# Substitutions in an antibody Fv directed at a DUF2846 domain

The target was a DUF2846 domain-containing protein from Bacteroidota. Its modelled binding site spanned strands and loops, with glycines, hydrophobic side chains and several lysines.

Target sequence: MKAFKLIALFAYLITGSFTAFSQTNAGQVYLIRSTGYTGSAVNYSFYIDDQLICKLKNKSFSIHDLGAGEHTLSVVSGGLSTGKKSPPLKIMVAEGKTNYVSVVSTQSGYANKITCQEITQNSAEPVLAKAKEKKDCLSK

Starting Fv: VH: QVQLQQPGAELVKPGASVKVSCKASGYIFTDVSMYWVKQRPGQGLEWIGRIDPDDGETNYNQKFKGKATLTVDKSSSTAYMQLSSLTSEDSAVYYCAITLFTNEILTDYWGQGTSVTVSS VL: DIVMTQSQKFMSTSVGDRVSVTCKASQNIGKYLAWYQQKPGQSPKALIYSASNRFSGVPDRFTGSGSGTDFTLTISNVQSEDLAEYFCQQQKDEPRTFGAGTKLELK

Structure prediction before any mutation:
Amino acid sequence: MKAFKLIALFAYLITGSFTAFSQTNAGQVYLIRSTGYTGSAVNYSFYIDDQLICKLKNKSFSIHDLGAGEHTLSVVSGGLSTGKKSPPLKIMVAEGKTNYVSVVSTQSGYANKITCQEITQNSAEPVLAKAKEKKDCLSK
Amino acid sequence: QVQLQQPGAELVKPGASVKVSCKASGYIFTDVSMYWVKQRPGQGLEWIGRIDPDDGETNYNQKFKGKATLTVDKSSSTAYMQLSSLTSEDSAVYYCAITLFTNEILTDYWGQGTSVTVSS
Amino acid sequence: DIVMTQSQKFMSTSVGDRVSVTCKASQNIGKYLAWYQQKPGQSPKALIYSASNRFSGVPDRFTGSGSGTDFTLTISNVQSEDLAEYFCQQQKDEPRTFGAGTKLELK
């Protein structure tokens, strides 16, 4: 009787802790690159929380699991080691939810700037349908 | 300084193969796709194909499938184009080229070209 | 494949003139059009991308215009160093096909 109650309590604590710990940790972020043909030959480097996460070619995307909370995203055109990251985009990741982040290109005179922009699922779906998933990113 | 270095000339016999090199420097080789262009004397420019050095993915102009094969060597930052079953129609100048952003400004870079001469 | 047509193989001009090189695509390519300059014995040099945007170091006397199927490269105040062959290239689809070229000559 006493040994059975202790085993049941022990199992409850282990199960409860493990379940609660695993449920608090992750949402998904899609990194989407579908830029025009200008510069399409250059891979873009995507940074999450200042860490290089993936290099994406045009018409590609990658999927990343991130802990719930605030994250920053930035992008830089590849090719040169001295490239300047875009200003960071702040996103809020919620457990069990999905964020979609795309690259935006703006032209000013001779300069072409790239930045990250959060988009809706409805805006992302047509782009993703024509894009190729990259599964071998540097980090997830 | 971005540079694409090609050999100046290749003299080859009909029916043989030739491998034209393009040695890249001054940029991150695996970040930038490279494309190849053919120009016959007095003729226009023909796009041959593209290779992504990161994963080796290629796309060829249908006209050059079976004629041209694009490869890279990441360790030496060198791209190669092999031309097979050479005929006089393959006598041309062959260029490698890239386009990349430098400080958000788009810039192109071309090799000096390799003159391939097919003669018996 | 998308066919690019430059109807004029040769164009004669004088220093100081304005000249326009035309290019027609066999289907709608939006603004995905580049212009290249090639001088004798040299590699091609990109002048214009996205129909109207100059590459770094290209003088502002070179202007690109058009969209869809009809495109124009205009050279204002032609200089002697502008004597070259000019090629358009569509960049909408691969293969990224070129026009046959237009050679600019002095009168």
């Amino acid at each position: 009787m006493k040994a059975f109650k202790l085993i049941a309590l022990f199992a409850y604590l282990i199960t409860g802790s493990f379940t609660a710990f695993s449920q608090t940790n992750a949402g998904q972020v899609y990194l989407i690159r579908s830029t025009g043909y200008t510069g399409s030959a250059v891979n873009y480097s995507f940074y999450i929380d200042d860490q290089l996460i993936c290099k994406l070619k045009n018409k590609s995307f990658s999927i990343h699991d991130l802990g719930a909370g605030e994250h920053t995203l930035s992008v830089v055109s590849g090719g040169l080691s001295t490239g300047k990251k875009s200003p960071p985009l702040k996103i809020m990741v919620a457990e069990g939810k999905t964020n979609y982040v795309s690259v935006v290109s703006t032209q000013s005179g001779y300069a072409n700037k790239i930045t990250c922009q959060e988009i809706t699922q409805n805006s992302a779906e047509p782009v993703l349908a024509k894009a190729k998933e990259k599964k071998d990113c540097l980090s997830k | 300084q971005v540079q694409l270095q090609q050999p100046g000339a290749e003299l080859v016999k009909p029916g043989a193969s030739v491998k034209v090199s393009c040695k890249a420097s001054g940029y991150i080789f695996t970040d930038v796709s490279m494309y190849w262009v053919k120009q016959r004397p007095g003729q226009g420019l023909e796009w041959i194909g593209r290779i992504d050095p990161d994963d080796g993915e290629t796309n060829y102009n249908q006209k050059f499938k079976g004629k041209a094969t694009l490869t890279v060597d990441k360790s030496s930052s060198t791209a190669y184009m092999q031309l097979s079953s050479l005929t006089s129609e393959d006598s041309a100048v062959y260029y490698c080229a890239i386009t990349l952003f430098t400080n958000e400004i788009l810039t192109d870079y071309w090799g000096q070209g390799t003159s391939v001469t097919v003669s018996s | 494949d998308i066919v690019m047509t430059q109807s004029q193989k040769f164009m004669s001009t004088s220093v100081g003139d304005r000249v326009s090189v035309t290019c027609k695509a066999s289907q709608n390519i939006g603004k995905y059009l580049a212009w290249y300059q090639q001088k004798p014995g040299q590699s091609p040099k990109a002048l214009i991308y996205s129909a109207s945007n100059r590459f770094s170091g290209v003088p502002d006397r070179f202007t690109g215009s058009g969209s869809g199927t009809d495109f124009t490269l205009t050279i204002s105040n032609v200089q002697s160093e502008d004597l070259a062959e000019y090629f358009c290239q569509q960049q909408k689809d691969e293969p990224r096909t070129f026009g046959a070229g237009t050679k600019l000559e002095l009168k």

All structures and outcomes below were predicted computationally, and none was verified by experiment. Numbering is sequential along each chain, with antibody residues marked VH or VL. Each variant was made from and compared with the template, the best design up to that point.

## VH F101D and VH L106Y

Combining VH F101D and L106Y was predicted to be neutral, and the template was kept. In CDR-H3, the phenylalanine had rested against target T38, G39, S77 and N112. The aspartate instead met target V42 and hydrogen-bonded to Y44 and S77, perhaps compensating for the lost ring. VH position 106 remained peripheral.

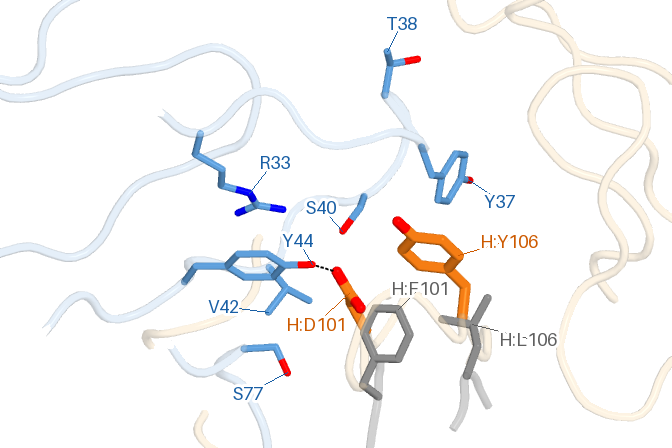
VH F101D and L106Y near target Y37, V42, Y44 and S77, with old side chains gray, new ones orange and target residues blue. Here and below, any dashes link polar atoms that lie close in one sampled model; some don't hold up in repeat predictions, and the text doesn't count them.

## VH S33N and VH E104D

VH S33N with E104D left predicted binding about the same and was not retained. Their backbone hydrogen bonds, to target A41 and N112 respectively, survived the change of side chains. The aspartate gained a salt bridge to target K113, while VH E57 lost one to target K132.

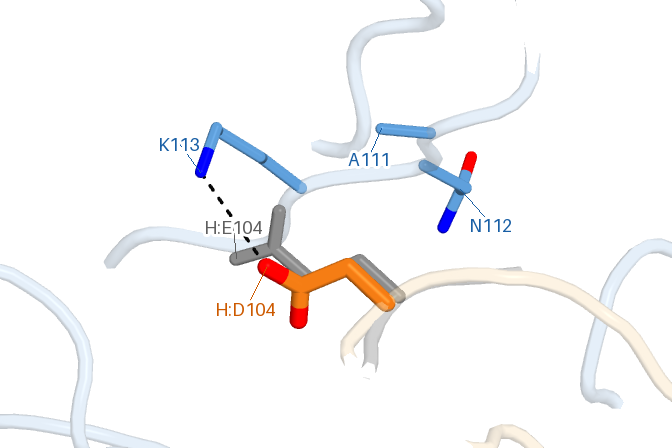
VH E104D beside target A111, N112 and K113.

## VL Y49R and VL R96Y

VL Y49R and R96Y together were predicted to improve binding, and this variant became the template. The framework arginine kept the hydrogen bond to target Q107 and added one to T38. In CDR-L3, the new tyrosine exchanged a hydrogen bond to target S40 for packing against Y37. Either arginine's reach or the aromatic contact could explain the gain.

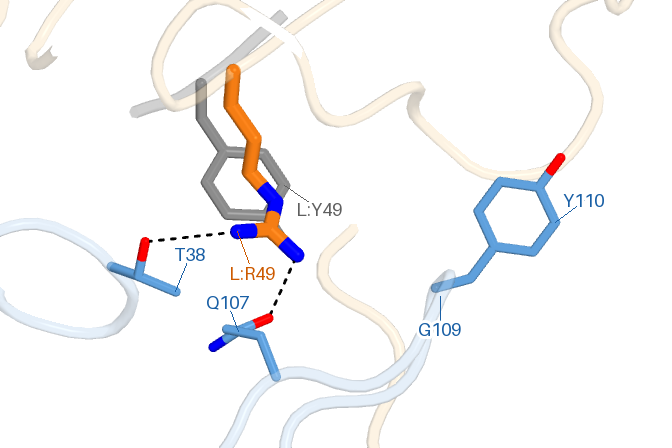
VL Y49R near target T38, Q107 and Y110.

## VL Y32D and VL R54Y

The VL pair Y32D and R54Y was predicted to be tolerated but was not adopted. The CDR-L1 aspartate gave up the tyrosine's contact with target Y37, suggesting that this packing was dispensable. Both residues at VL position 54 only grazed target Y110.

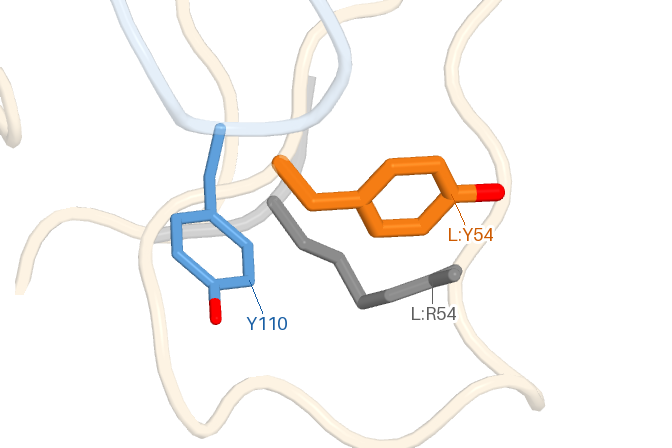
VL R54Y beside target Y110.

## VH D55Q and VH L106K

With VH D55Q and L106K, the modelled interaction got weaker, so the template stood. Neutral glutamine removed a CDR-H2 salt bridge to target K57. The lysine made little contact itself, but nearby VH F101 lost some packing and VH E104 lost its backbone bond to target N112, suggesting a disturbed CDR-H3.

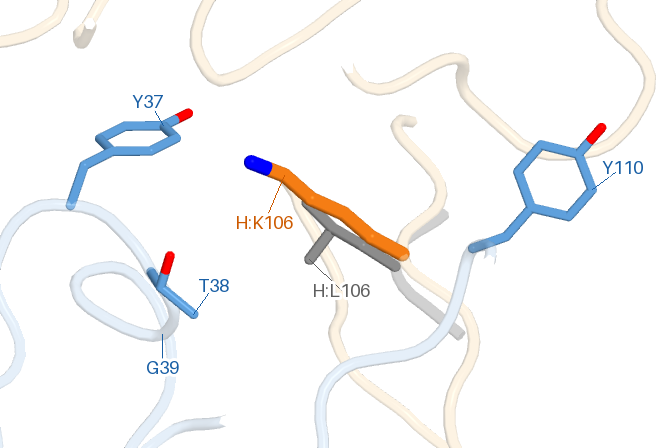
VH L106K near target T38, G39 and Y110.

## VH D52Y and VH T102L

VH D52Y with T102L was predicted to strengthen binding, and both were carried forward. In CDR-H2, the tyrosine replaced a salt bridge to target K57 with packing against K57 and N43, plus a hydrogen bond to N43. Leucine, like threonine, lay against target L80 and may have suited that hydrophobic neighbour better. Their contributions were not separated.

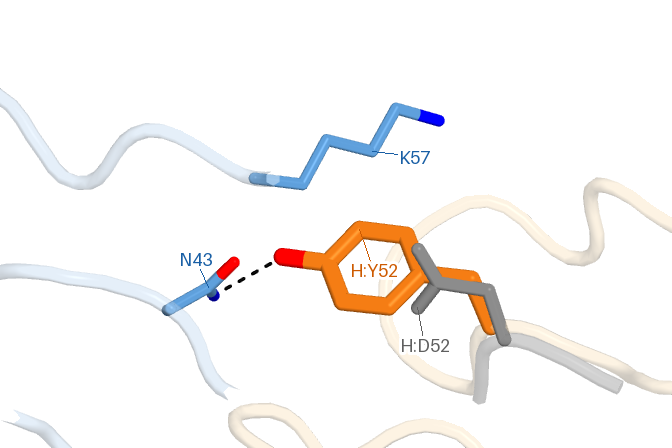
VH D52Y beside target N43 and K57.

## VH S33N and VH T99I

A neutral effect was predicted for VH S33N with T99I, leaving the template unchanged. The asparagine added a hydrogen bond to the target S40 backbone, while the isoleucine scarcely reached the target. Elsewhere, VH F101 gained contact with target V42 and VL S56 lost contact with target Y110.

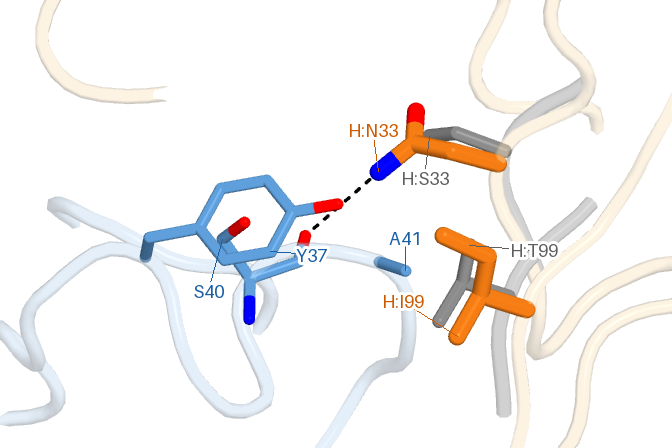
VH S33N and T99I near target Y37, S40 and A41.

## VH T99I and VH L106P

Pairing VH T99I with L106P was predicted to be beneficial, giving a new template. Neither residue made much direct contact, but VH F101 gained packing against target V42 and VH I105 against target A111, while VH L100 drew away from target L80. Proline restricts the backbone and may have favored a useful CDR-H3 shape, alone or with the isoleucine.

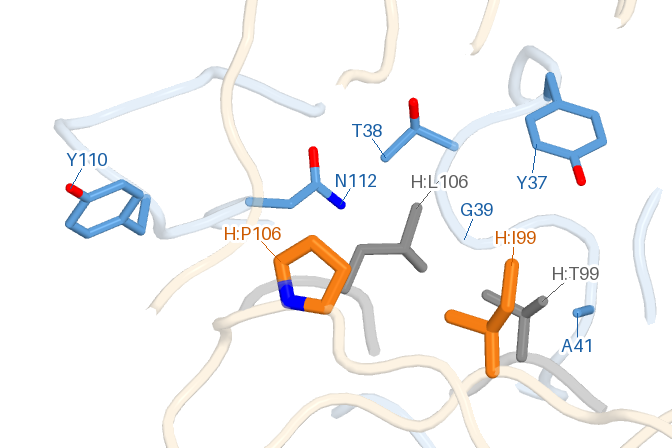
VH T99I and L106P near target Y37, A41, Y110 and N112.

## VH Y27G and VH L100V

VH Y27G with L100V was predicted to impair binding severely and was discarded. Although the valine packed against target L80, VH I28 lost its backbone bond and packing with target G79. The tyrosine had hardly touched the target, so it may instead have supported CDR-H1 in a way that flexible glycine could not.

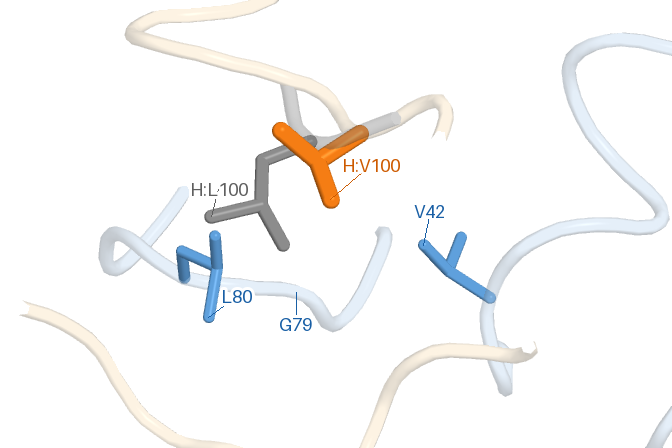
VH L100V near target V42, G79 and L80.

## VH Y27F and VH D31Q

The combination of VH Y27F and D31Q was predicted to be highly damaging and was dropped. No reliable binding arrangement emerged, so new contacts could not be assessed. The aspartate had formed a salt bridge with target K55 and hydrogen bonds with N43 and G79, a network that longer, uncharged glutamine might disrupt. Loss of the tyrosine hydroxyl may also have mattered.

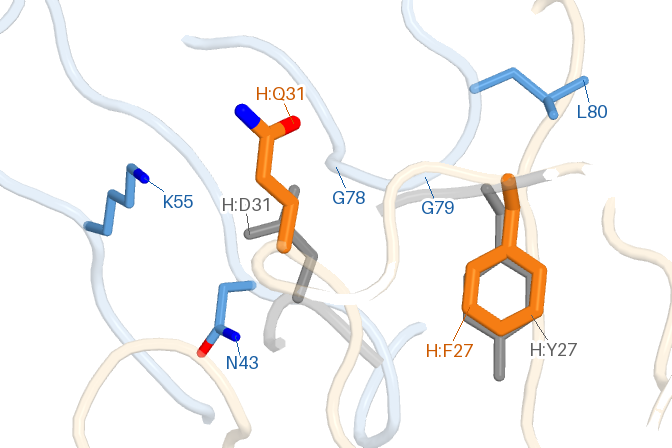
VH D31Q and Y27F with target N43, K55, G79 and L80.

## VH Y27Q and VH F101Y

The modelled interaction got much weaker with VH Y27Q and F101Y, and neither was kept. The glutamine made no stable contact, and CDR-H1 lost hydrogen bonds to target G79 and N43. The new tyrosine bonded to the target G39 backbone but lacked phenylalanine's packing against T38 and S77. Either loop could have been responsible.

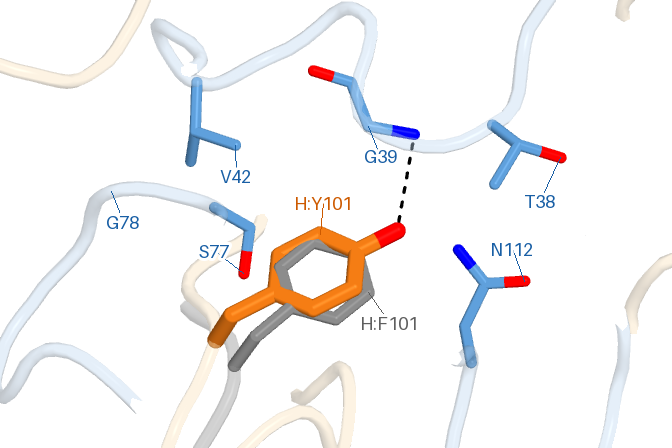
VH F101Y among target T38, G39, V42, S77 and N112.

## VH D54S and VH I105G

VH D54S with I105G was predicted to weaken binding greatly and was rejected. The aspartate had only brushed target K134, whereas the isoleucine had packed against target Y110 and A111. Neither replacement held a contact, and VH F101 lost target T38 and S77, consistent with glycine loosening CDR-H3.

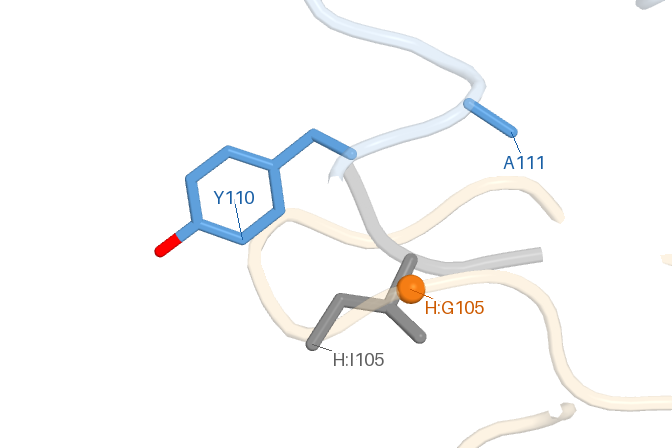
VH I105G beside target Y110 and A111.

## VH I28K and VL Y32W

VH I28K with VL Y32W was predicted to be deleterious, so the template remained. The lysine preserved the backbone bond to target G79 but lost packing against L80 and brought positive charge near K55, probably causing repulsion. The tryptophan lost contact with target Y37, although a similar loss had been tolerated earlier.

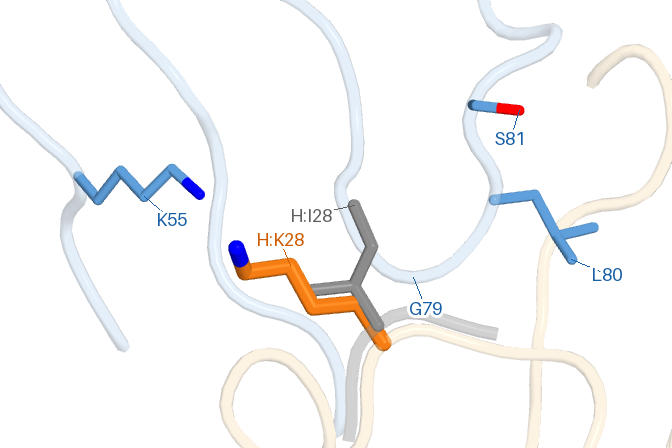
VH I28K near target K55, G79 and L80.

## VH V32W and VH F101H

Predicted binding was sharply impaired by VH V32W with F101H, and the variant was set aside. The complex could not be modelled with confidence. Tryptophan may have been too bulky where valine met target V42, and the more polar histidine may not have reproduced phenylalanine's packing.

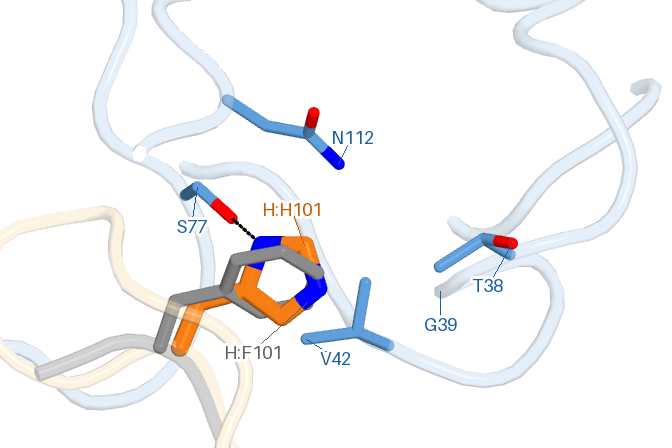
VH F101H with target T38, G39, V42, S77 and N112.

## VH F101V and VL N53S

VH F101V with VL N53S was predicted to be very damaging and was not retained. Of the ring's partners, the smaller valine kept only target S77. The CDR-L2 serine still hydrogen-bonded to target Q107 but no longer packed against it, and VL R49 lost its bond to target T38. Reduced packing plausibly contributed.

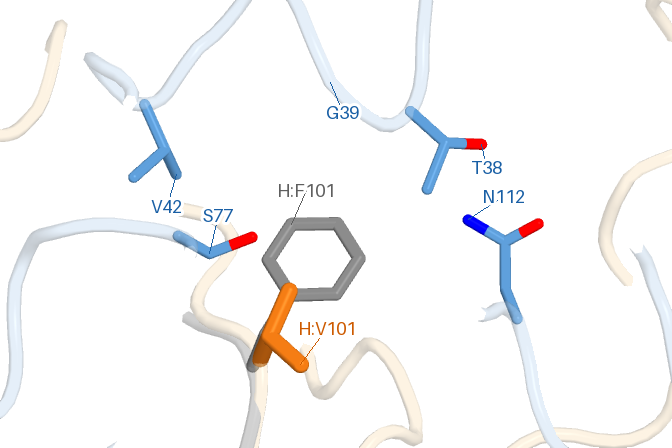
VH F101V among target T38, G39, V42, S77 and N112.

## VH E57D and VL R49Y

VH E57D with the reversion VL R49Y was predicted to weaken binding, and the template was kept. The shorter aspartate held the salt bridge to target K57 but not to K132. The tyrosine bonded to the target Y110 backbone instead of T38, while VL Q91 and Y96 lost interactions with target Y37.

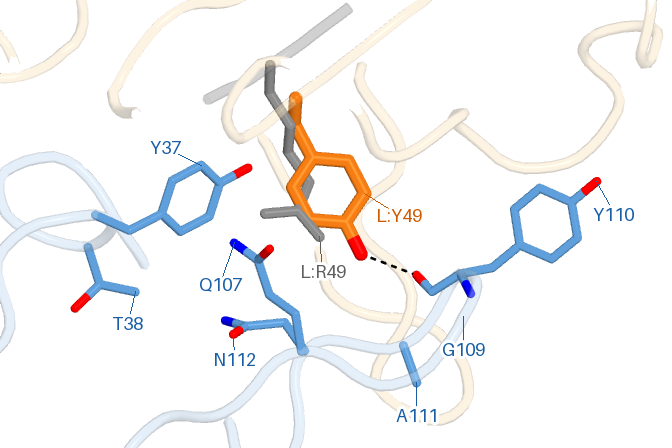
VL R49Y near target Y37, T38, Q107 and Y110.

## VH Y52F and VL Y32L

With VH Y52F and VL Y32L, the modelled interaction got weaker, and neither was adopted. Phenylalanine preserved packing against target N43 and K57 but, lacking a hydroxyl, lost the hydrogen bond to N43. Leucine only skimmed target Y37. Since the VL Y32D variant had been tolerated, the missing hydroxyl seemed the likelier cause.

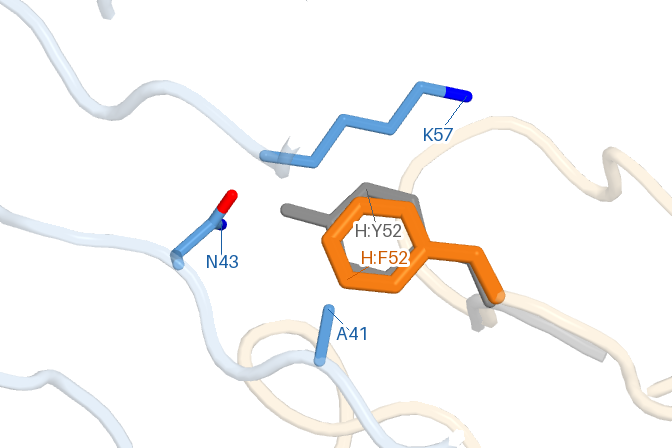
VH Y52F beside target A41, N43 and K57.

## The final design and the target's preferences

The best design carried VH D52Y, T99I, T102L and L106P with VL Y49R and R96Y, and was predicted to bind far better than the starting Fv.

Final Fv: VH: QVQLQQPGAELVKPGASVKVSCKASGYIFTDVSMYWVKQRPGQGLEWIGRIYPDDGETNYNQKFKGKATLTVDKSSSTAYMQLSSLTSEDSAVYYCAIILFLNEIPTDYWGQGTSVTVSS VL: DIVMTQSQKFMSTSVGDRVSVTCKASQNIGKYLAWYQQKPGQSPKALIRSASNRFSGVPDRFTGSGSGTDFTLTISNVQSEDLAEYFCQQQKDEPYTFGAGTKLELK

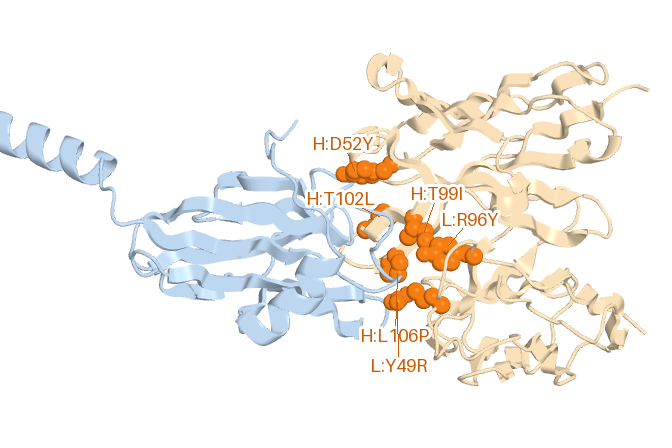
The final complex, with the target pale blue, the Fv pale orange and side chains that differ from the start as orange spheres.

Because substitutions came in pairs, preferences at single positions remained inferences. The predictions favored acidic residues at VH 31, 55 and 57, facing target K55, K57 and K132, and a tyrosine at VH 52 to bond with target N43. In CDR-H1, they favored backbone pairing with target A41, N43 and G79, with tyrosine kept at VH 27, a hydrophobic residue at VH 28 and a compact one at VH 32.

In CDR-H3, the preferred arrangement placed VH F101 against target T38, G39 and V42, VH L102 against target L80, and VH I105 against target Y110 and A111, alongside VH I99 and P106. Arginine at VL 49 supplied a hydrogen bond to target T38, and tyrosine at VL 96 an aromatic partner for target Y37.

The predictions argued against positive charge near target K55, neutralizing the salt-bridging acids, and glycine at VH 27 or 105. Replacing VH F101 was also risky: only the aspartate variant, which formed alternative hydrogen bonds in the starting design, was predicted to be tolerated.